# Substitutions in a minibinder against a winged-helix DNA-binding domain

The binder covers a largely helical surface of a winged-helix DNA-binding domain protein from Bacillota. Aromatic and aliphatic side chains lie there among arginines, next to the target's N-terminal loop.

Target sequence: MKLPMRFRILHLISEKENMGVDEVMEALRPEYGGERQWKRGVIYDHLRALKAVGMIETTDVSLDEKGNLVEKFKITDYGKSRLRYLPEGWSN

Starting sequence of the 93-residue binder: MREEIKRKIEELVRRYPDEPDRLASEVAELAEEEGVSPEEAAILLLEVFKELGENEEDLEEAEEFFRNHPDQAVLYLLFAPWEEVKDFVRENQ

Structure prediction before any mutation:
């Protein structure tokens, strides 16, 4: 069963700490790269939504080579509790 | 009990008209407080949207689909933007 992208992002961040937009896109491209909504801005919006409701939190803020702000995340205890909706036996 | 919870969900919808992520979080918390399954809460949210007169064809398709797939109802109705929900329902019919 294919998870909705936002929930899969939450799940991914639960497995790997210090994830940002680029890390998420690299990891999930095989699963979602062909979808209409596979866009950097949409991925970033998912991360902002998860942070806004307290499921992930910022672990690092830095600047890239162009001077753009780069934010990375880890899952919170609340985010872990919401992973209980993962279907039984689901694995990538 | 079902109608009371549905009425509370309608209040949340009216309170957060442009904040879908906050609405979803509040619906999930309401379900926990009331002892209602998150699957039932997600379905009730759809029923509220139907009664408010939003795009009825897409909502009816989604309601029919998710009543038959309650495990996916929570994931898509509470964790995905509506455009992704519509795409998913169309692709899996």
């Amino acid at each position: 069963m294919k998870l909705p992208m936002r929930f899969r992002i939450l799940h991914l961040i639960s497995e790997k700490e210090n994830m940002g937009v680029d890390e998420v896109m690299e990891a999930l491209r095989p699963e979602y790269g062909g979808e209409r909504q596979w866009k950097r801005g949409v991925i970033y919006d998912h991360l902002r939504a998860l942070k806004a409701v307290g499921m992930i939190e910022t672990t690092d803020v830095s600047l890239d080579e162009k001077g753009n702000l780069v934010e990375k995340f880890k899952i919170t205890d609340y985010g872990k509790s919401r992973l209980r909706y993962l279907p039984e036996g689901w694995s990538n | 009990m079902r109608e009371e919870i549905k009425r509370k969900i309608e209040e949340l919808v009216r309170r957060y008209p442009d904040e879908p992520d906050r609405l979803a979080s509040e619906v999930a918390e309401l379900a926990e407080e009331e002892g209602v399954s998150p699957e039932e809460a997600a379905i009730l949210l759809l029923e509220v949207f139907k009664e408010l007169g939003e795009n009825e064809e897409d909502l009816e398709e989604a309601e029919e689909f998710f009543r038959n797939h309650p495990d996916q109802a929570v994931l898509y109705l509470l964790f995905a933007p509506w455009e992704e929900v519509k795409d998913f329902v169309r692709e899996n019919q």

Initially, binder helix 5 rests on target P4, F7, M55 and Y85, while acidic residues in helices 2 and 6 pair with target arginines. Every structure and effect on binding described here comes from computation, not experiment. Each trial modifies the best design so far, called the reference, and its substitutions persist only if it becomes the new reference.

## Trial 1: F79V and D87E

Binder F79, in helix 5, contacts target F7, M55, R82 and Y85, while D87, in helix 6, pairs with target R36. The binding prediction for F79V with D87E is a loss. The complex cannot be modelled reliably. Valine may be too short to replace the ring, although neither substitution is isolated.

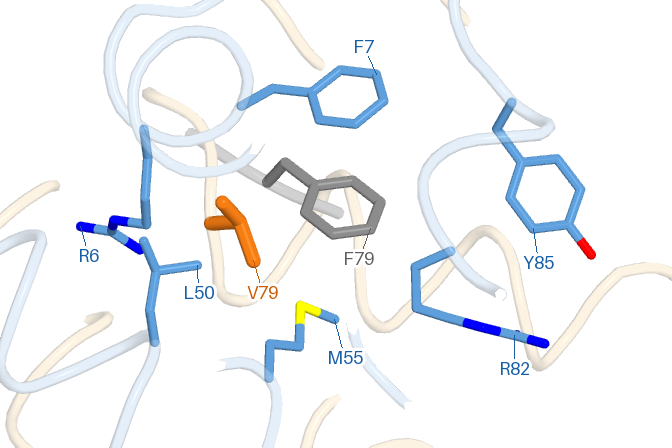
F79V, with the old side chain gray, the new one orange and target residues, including F7, M55 and Y85, blue. These views use one predicted model apiece and draw its polar contacts as dashes; the text counts only contacts that most of the models share.

## Trial 2: E32R and F79V

F79V now accompanies a charge reversal at binder E32, the helix 2 partner of target R82. This binder is predicted to engage the target less tightly than the reference does. Its placement is uncertain, and both charge repulsion and the missing ring could contribute.

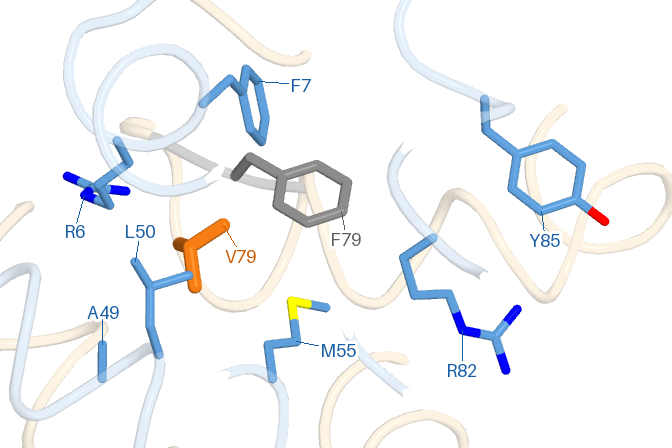
F79V beside target F7, M55, R82 and Y85.

## Trial 3: P38F, E84K and F88W

Binder P38, in helix 3, touches target Y85. In helix 6, E84 meets target P4 and the M5 backbone near E35, while F88 has no stable contact. Together, the substitutions weaken predicted affinity. No dependable structure emerges to separate the effects of added bulk and reversed charge.

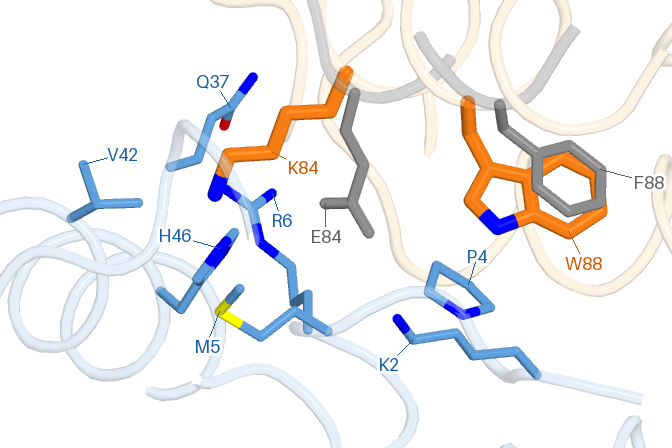
E84K and F88W, overlaid on the earlier pose, near target P4, M5 and R6.

## Trial 4: E32D

This substitution shortens the binder's acidic partner for target R82 by one methylene. The computed result is a gain in binding, and the variant becomes the reference. D32 forms salt bridges with both target R82 and R84, suggesting that the shorter side chain places its charge better between them.

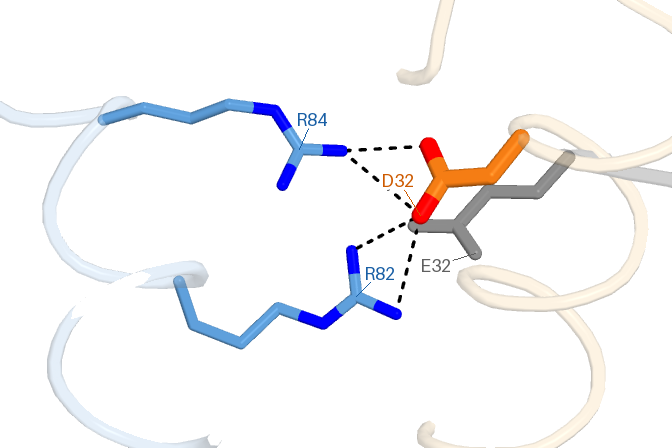
E32D with target R82 and R84.

## Trial 5: E29R and A80L

Binder E29, in helix 2, hydrogen-bonds to target Y78, and loop residue A80 grazes target P4. The binder bearing both substitutions is expected to hold the target more tightly, and both are retained.

R29 lies against target Y78 and L80 against target R6. Binder F79 also gains contact with R6, and L78 with target Y85, while binder Y76, P81 and E84 lose contacts. The larger leucine plausibly improves packing, but its share cannot be separated from the arginine's.

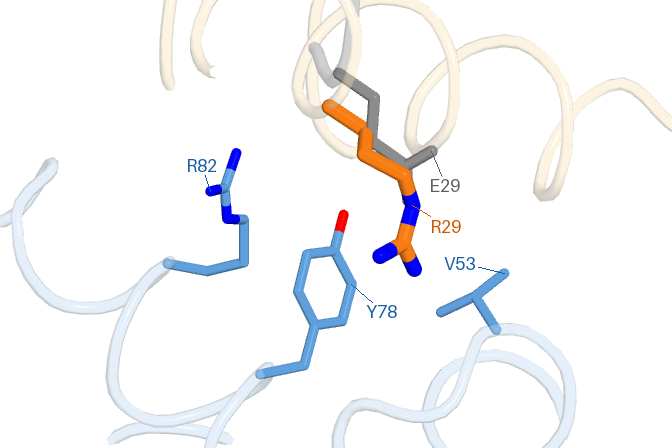
E29R near target V53, Y78 and R82.

## Trial 6: L78I and F79V

Both helix 5 residues touch target Y85, and F79 also reaches R6, F7, L10, M55 and R82. Replacing them sharply weakens predicted affinity and leaves no reliable complex. Two β-branched residues may destabilize the helix while filling the site poorly.

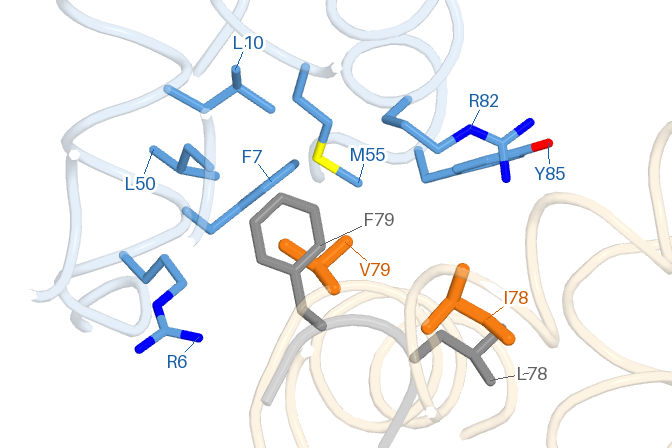
L78I and F79V facing target F7, L10, M55 and Y85.

## Trial 7: D21E, L75I and L78E

Binder D21, in helix 2, pairs with target R6. L75 contacts target P4, F7, Y85 and P87, and L78 shares Y85. The prediction for these substitutions is a large loss of binding. The binding mode is unresolved, though reshaping a hydrophobic patch and adding charge to it could be responsible.

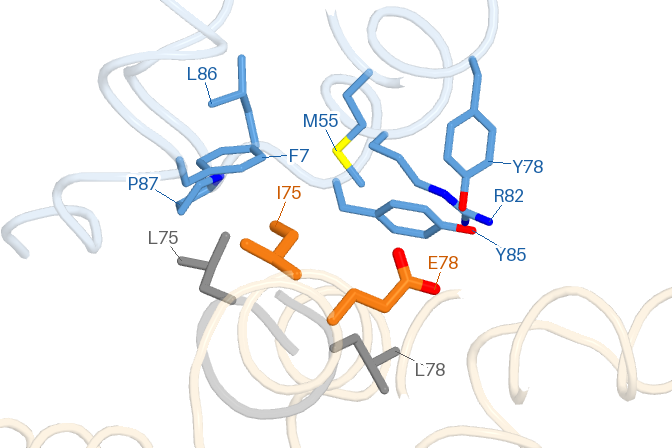
L75I and L78E near target F7, Y85 and P87.

## Trial 8: R29L and D32A

Binder R29 rests on target Y78, and D32 bridges target R82 and R84. With both replaced, the binder is predicted to engage far less tightly and cannot be placed with confidence. Alanine cannot form salt bridges, which is one likely cost.

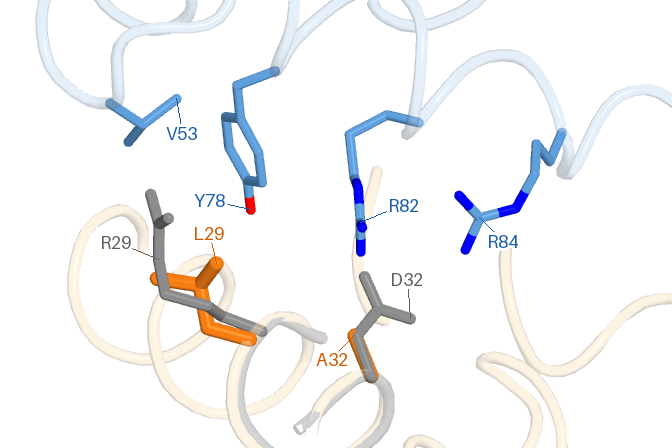
R29L and D32A, overlaid on the earlier pose, with target Y78, R82 and R84.

## Trial 9: S25D

Binder S25, in helix 2, touches target V53 and hydrogen-bonds to Y78. S25D greatly reduces computed affinity. The aspartate keeps both partners and pairs with target R82, which gains a hydrogen bond to the binder's L78 backbone but loses its bridge to D32. The two acids may compete in this design, although the contacts do not explain so large a loss.

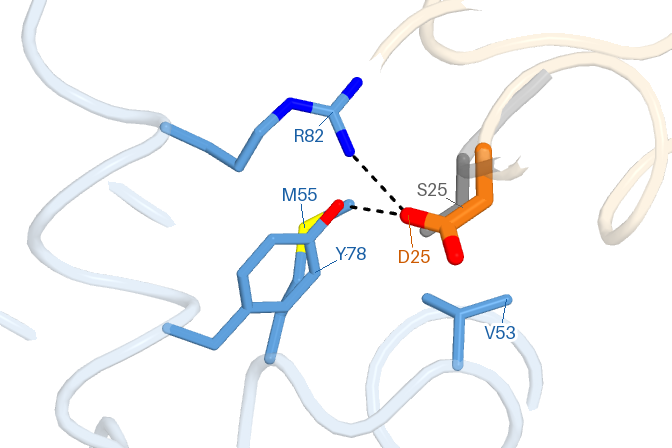
S25D among target V53, Y78 and R82.

## Trial 10: Q72Y

Binder Q72, in helix 5, lies against target M1. The modelled effect of Q72Y on binding is a loss. Yet Y72 adds a hydrogen bond to the M1 backbone and reaches target P87, and binder F65 also meets M1. These added contacts leave the outcome unexplained.

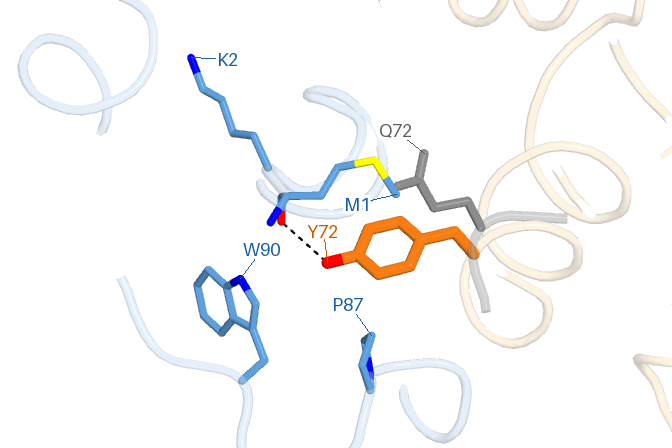
Q72Y near target M1, P87 and W90.

## Trial 11: L78F

An aromatic ring replaces the binder leucine that touches target Y85. This variant is expected to bind far less tightly than the reference. F78 still meets Y85, but neighbouring F79 loses its packing against target R6, so the extra bulk may disturb the local fit.

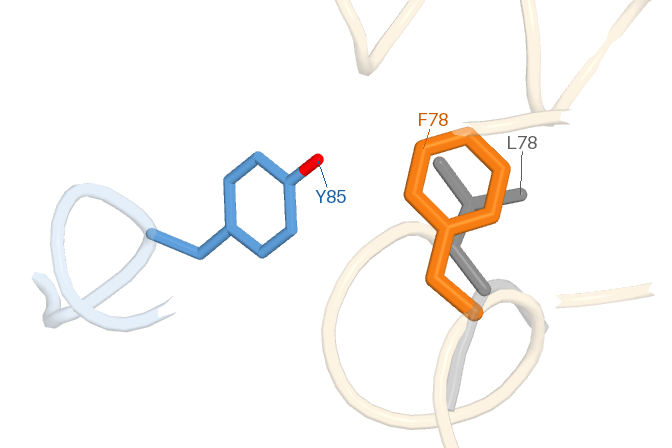
L78F beside target Y85.

## Trial 12: H69R

Binder H69 occupies a loop and has no persistent target contact. H69R improves predicted affinity and enters the reference. R69 likewise has no steady partner, and the hydrogen bond from the binder's F79 backbone to target R6 disappears, so the contacts do not account for the gain.

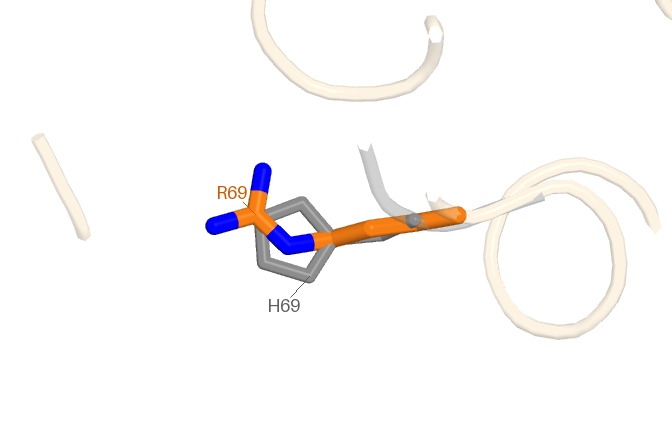
H69R, with no target residue close enough to draw.

## Trial 13: V13A, S25D and L59V

Binder V13 (helix 1) and L59 (helix 4) make no lasting target contact, while S25 meets target V53 and Y78. The binding prediction is a gain, and all three substitutions are kept.

D25 again pairs with target R82. The binder's F79 backbone regains its bond to target R6, while binder L78 loses target Y85 and E84 loses its bridge to R6. Since S25D alone is unfavorable in trial 9, its effect may depend on R69 or the accompanying substitutions, or the latter may outweigh it.

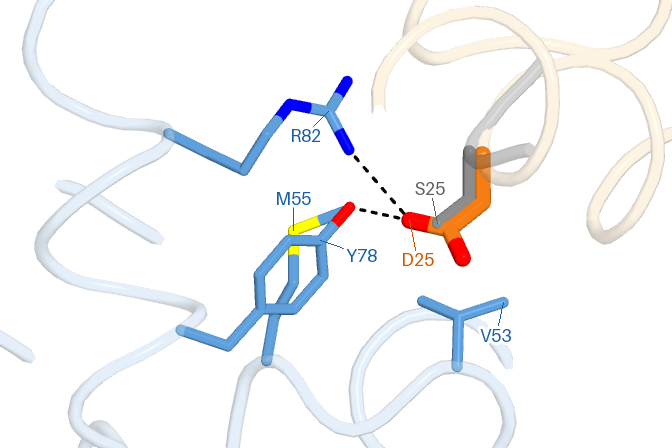
S25D with target V53, M55, Y78 and R82.

## Trial 14: D32Y

Binder D32 now pairs with target R84. The binder bearing D32Y is predicted to engage the target much less tightly. No trustworthy placement results, but a bulky, neutral ring is presumably a poor replacement for a carboxylate beside arginine.

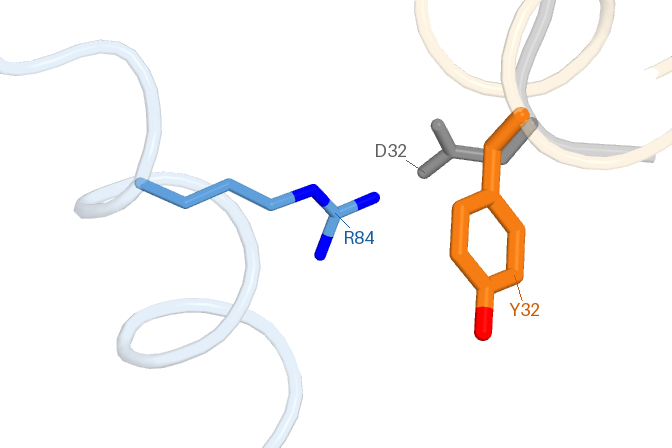
D32Y beside target R84.

## Trial 15: D32H and L75M

These substitutions alter the binder's bridge to target R84 and its leucine against target P4, F7, Y85 and P87. They lower predicted affinity steeply and leave the complex ill-defined. Loss of the acid fits the other trials at position 32, although the flexible methionine may also contribute.

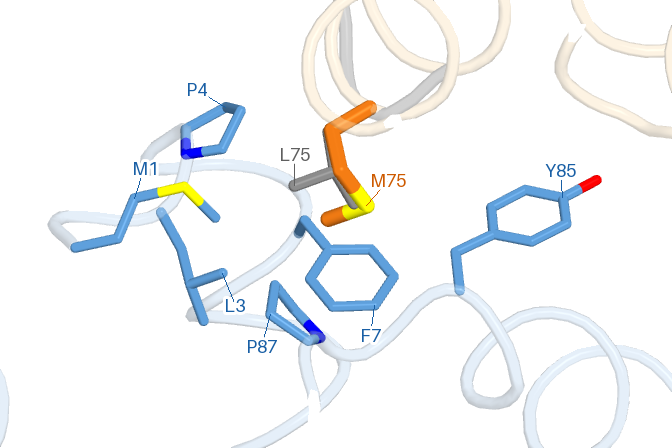
L75M, overlaid on the earlier pose, among target P4, F7, Y85 and P87.

## Trial 16: Y76A and L80A

Binder Y76, in helix 5, covers target P4, and L80 leans on target R6. The computed outcome of shortening both is a large loss of binding. The alanines only skim those partners. New contacts from binder E84 to R6 and F88 to P4 apparently cannot replace the lost packing.

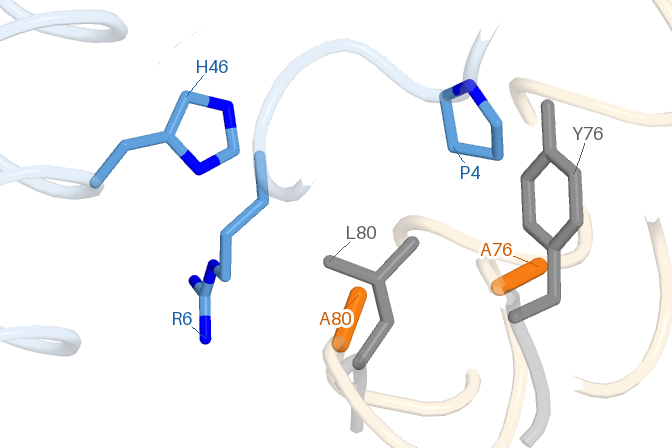
Y76A and L80A near target P4, R6 and H46.

## Trial 17: F65Y and Q72Y

Binder F65, in helix 4, has no consistent target contact, while Q72 touches target M1. With both tyrosines, the binder is predicted to engage more tightly and becomes the reference. Both rings meet M1, and Y72 also hydrogen-bonds to its backbone and contacts target L3 and P87. They may jointly secure the target's N-terminus, but the reference has changed since trial 10, so F65Y cannot take sole credit.

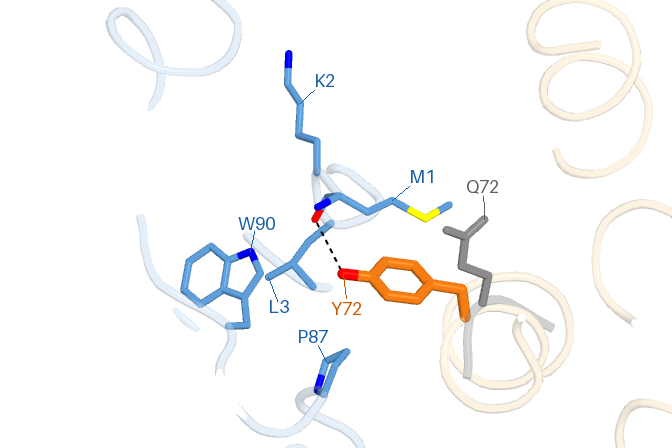
Q72Y among target M1, L3 and P87.

## Trial 18: F79H and E84D

Binder F79 sits against target F7, L10, M55, R82 and Y85, whereas E84 only brushes target R6 and H46. The pair of substitutions greatly weakens modelled affinity. H79 hydrogen-bonds to R82 but loses L10, M55 and the backbone bond to R6, and D84 has no stable partner. The smaller, polar ring probably suits this hydrophobic site poorly, though it is not tested alone.

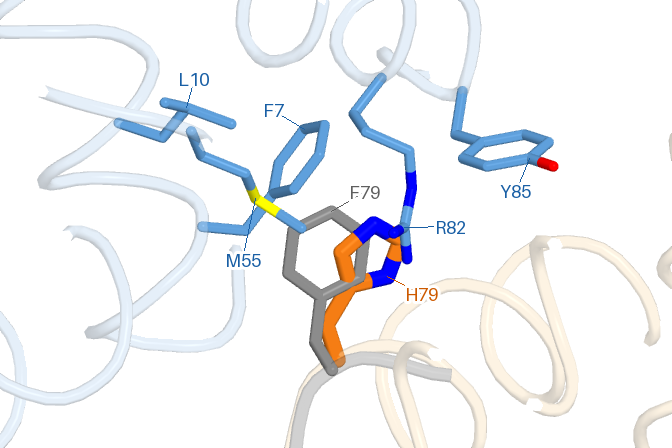
F79H among target F7, L10, M55, R82 and Y85.

## What the target wants from a binder

The best design is that of trial 17, with far better predicted binding than the start and a confidently modelled interface. It carries V13A, S25D, E29R, E32D, L59V, F65Y, H69R, Q72Y and A80L.

Final sequence: MREEIKRKIEELARRYPDEPDRLADEVARLADEEGVSPEEAAILLLEVFKELGENEEDVEEAEEYFRNRPDYAVLYLLFLPWEEVKDFVRENQ

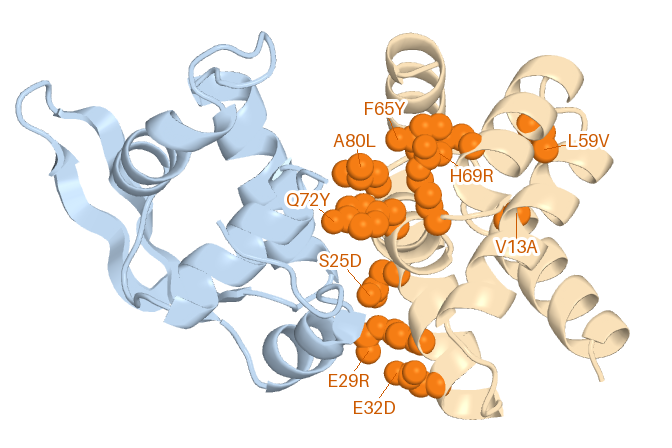
The final complex, with the target pale blue, the binder pale orange and side chains that differ from the start as orange spheres.

The predictions favor a hydrophobic centre, with binder F79 against target F7, L10, M55 and Y85, leucines at 75 and 78, and substantial side chains at 76 and 80 to cover target P4 and R6. Around it, they favor acids facing arginines: binder D21 pairs with target R6, and D32, the better-supported choice, with R82 and R84. Binder D25 and R29 beside target Y78, and Y65 and Y72 at target M1, are supported only in combinations. R69 helps alone and touches M1 in the final model.

The predictions disfavor variants that shrink binder F79 or make it polar, enlarge L78, truncate Y76 and L80 together, or remove the charge of D32. They also caution against judging a substitution by its new contacts, since S25D and Q72Y each add contacts yet reduce predicted binding when introduced alone.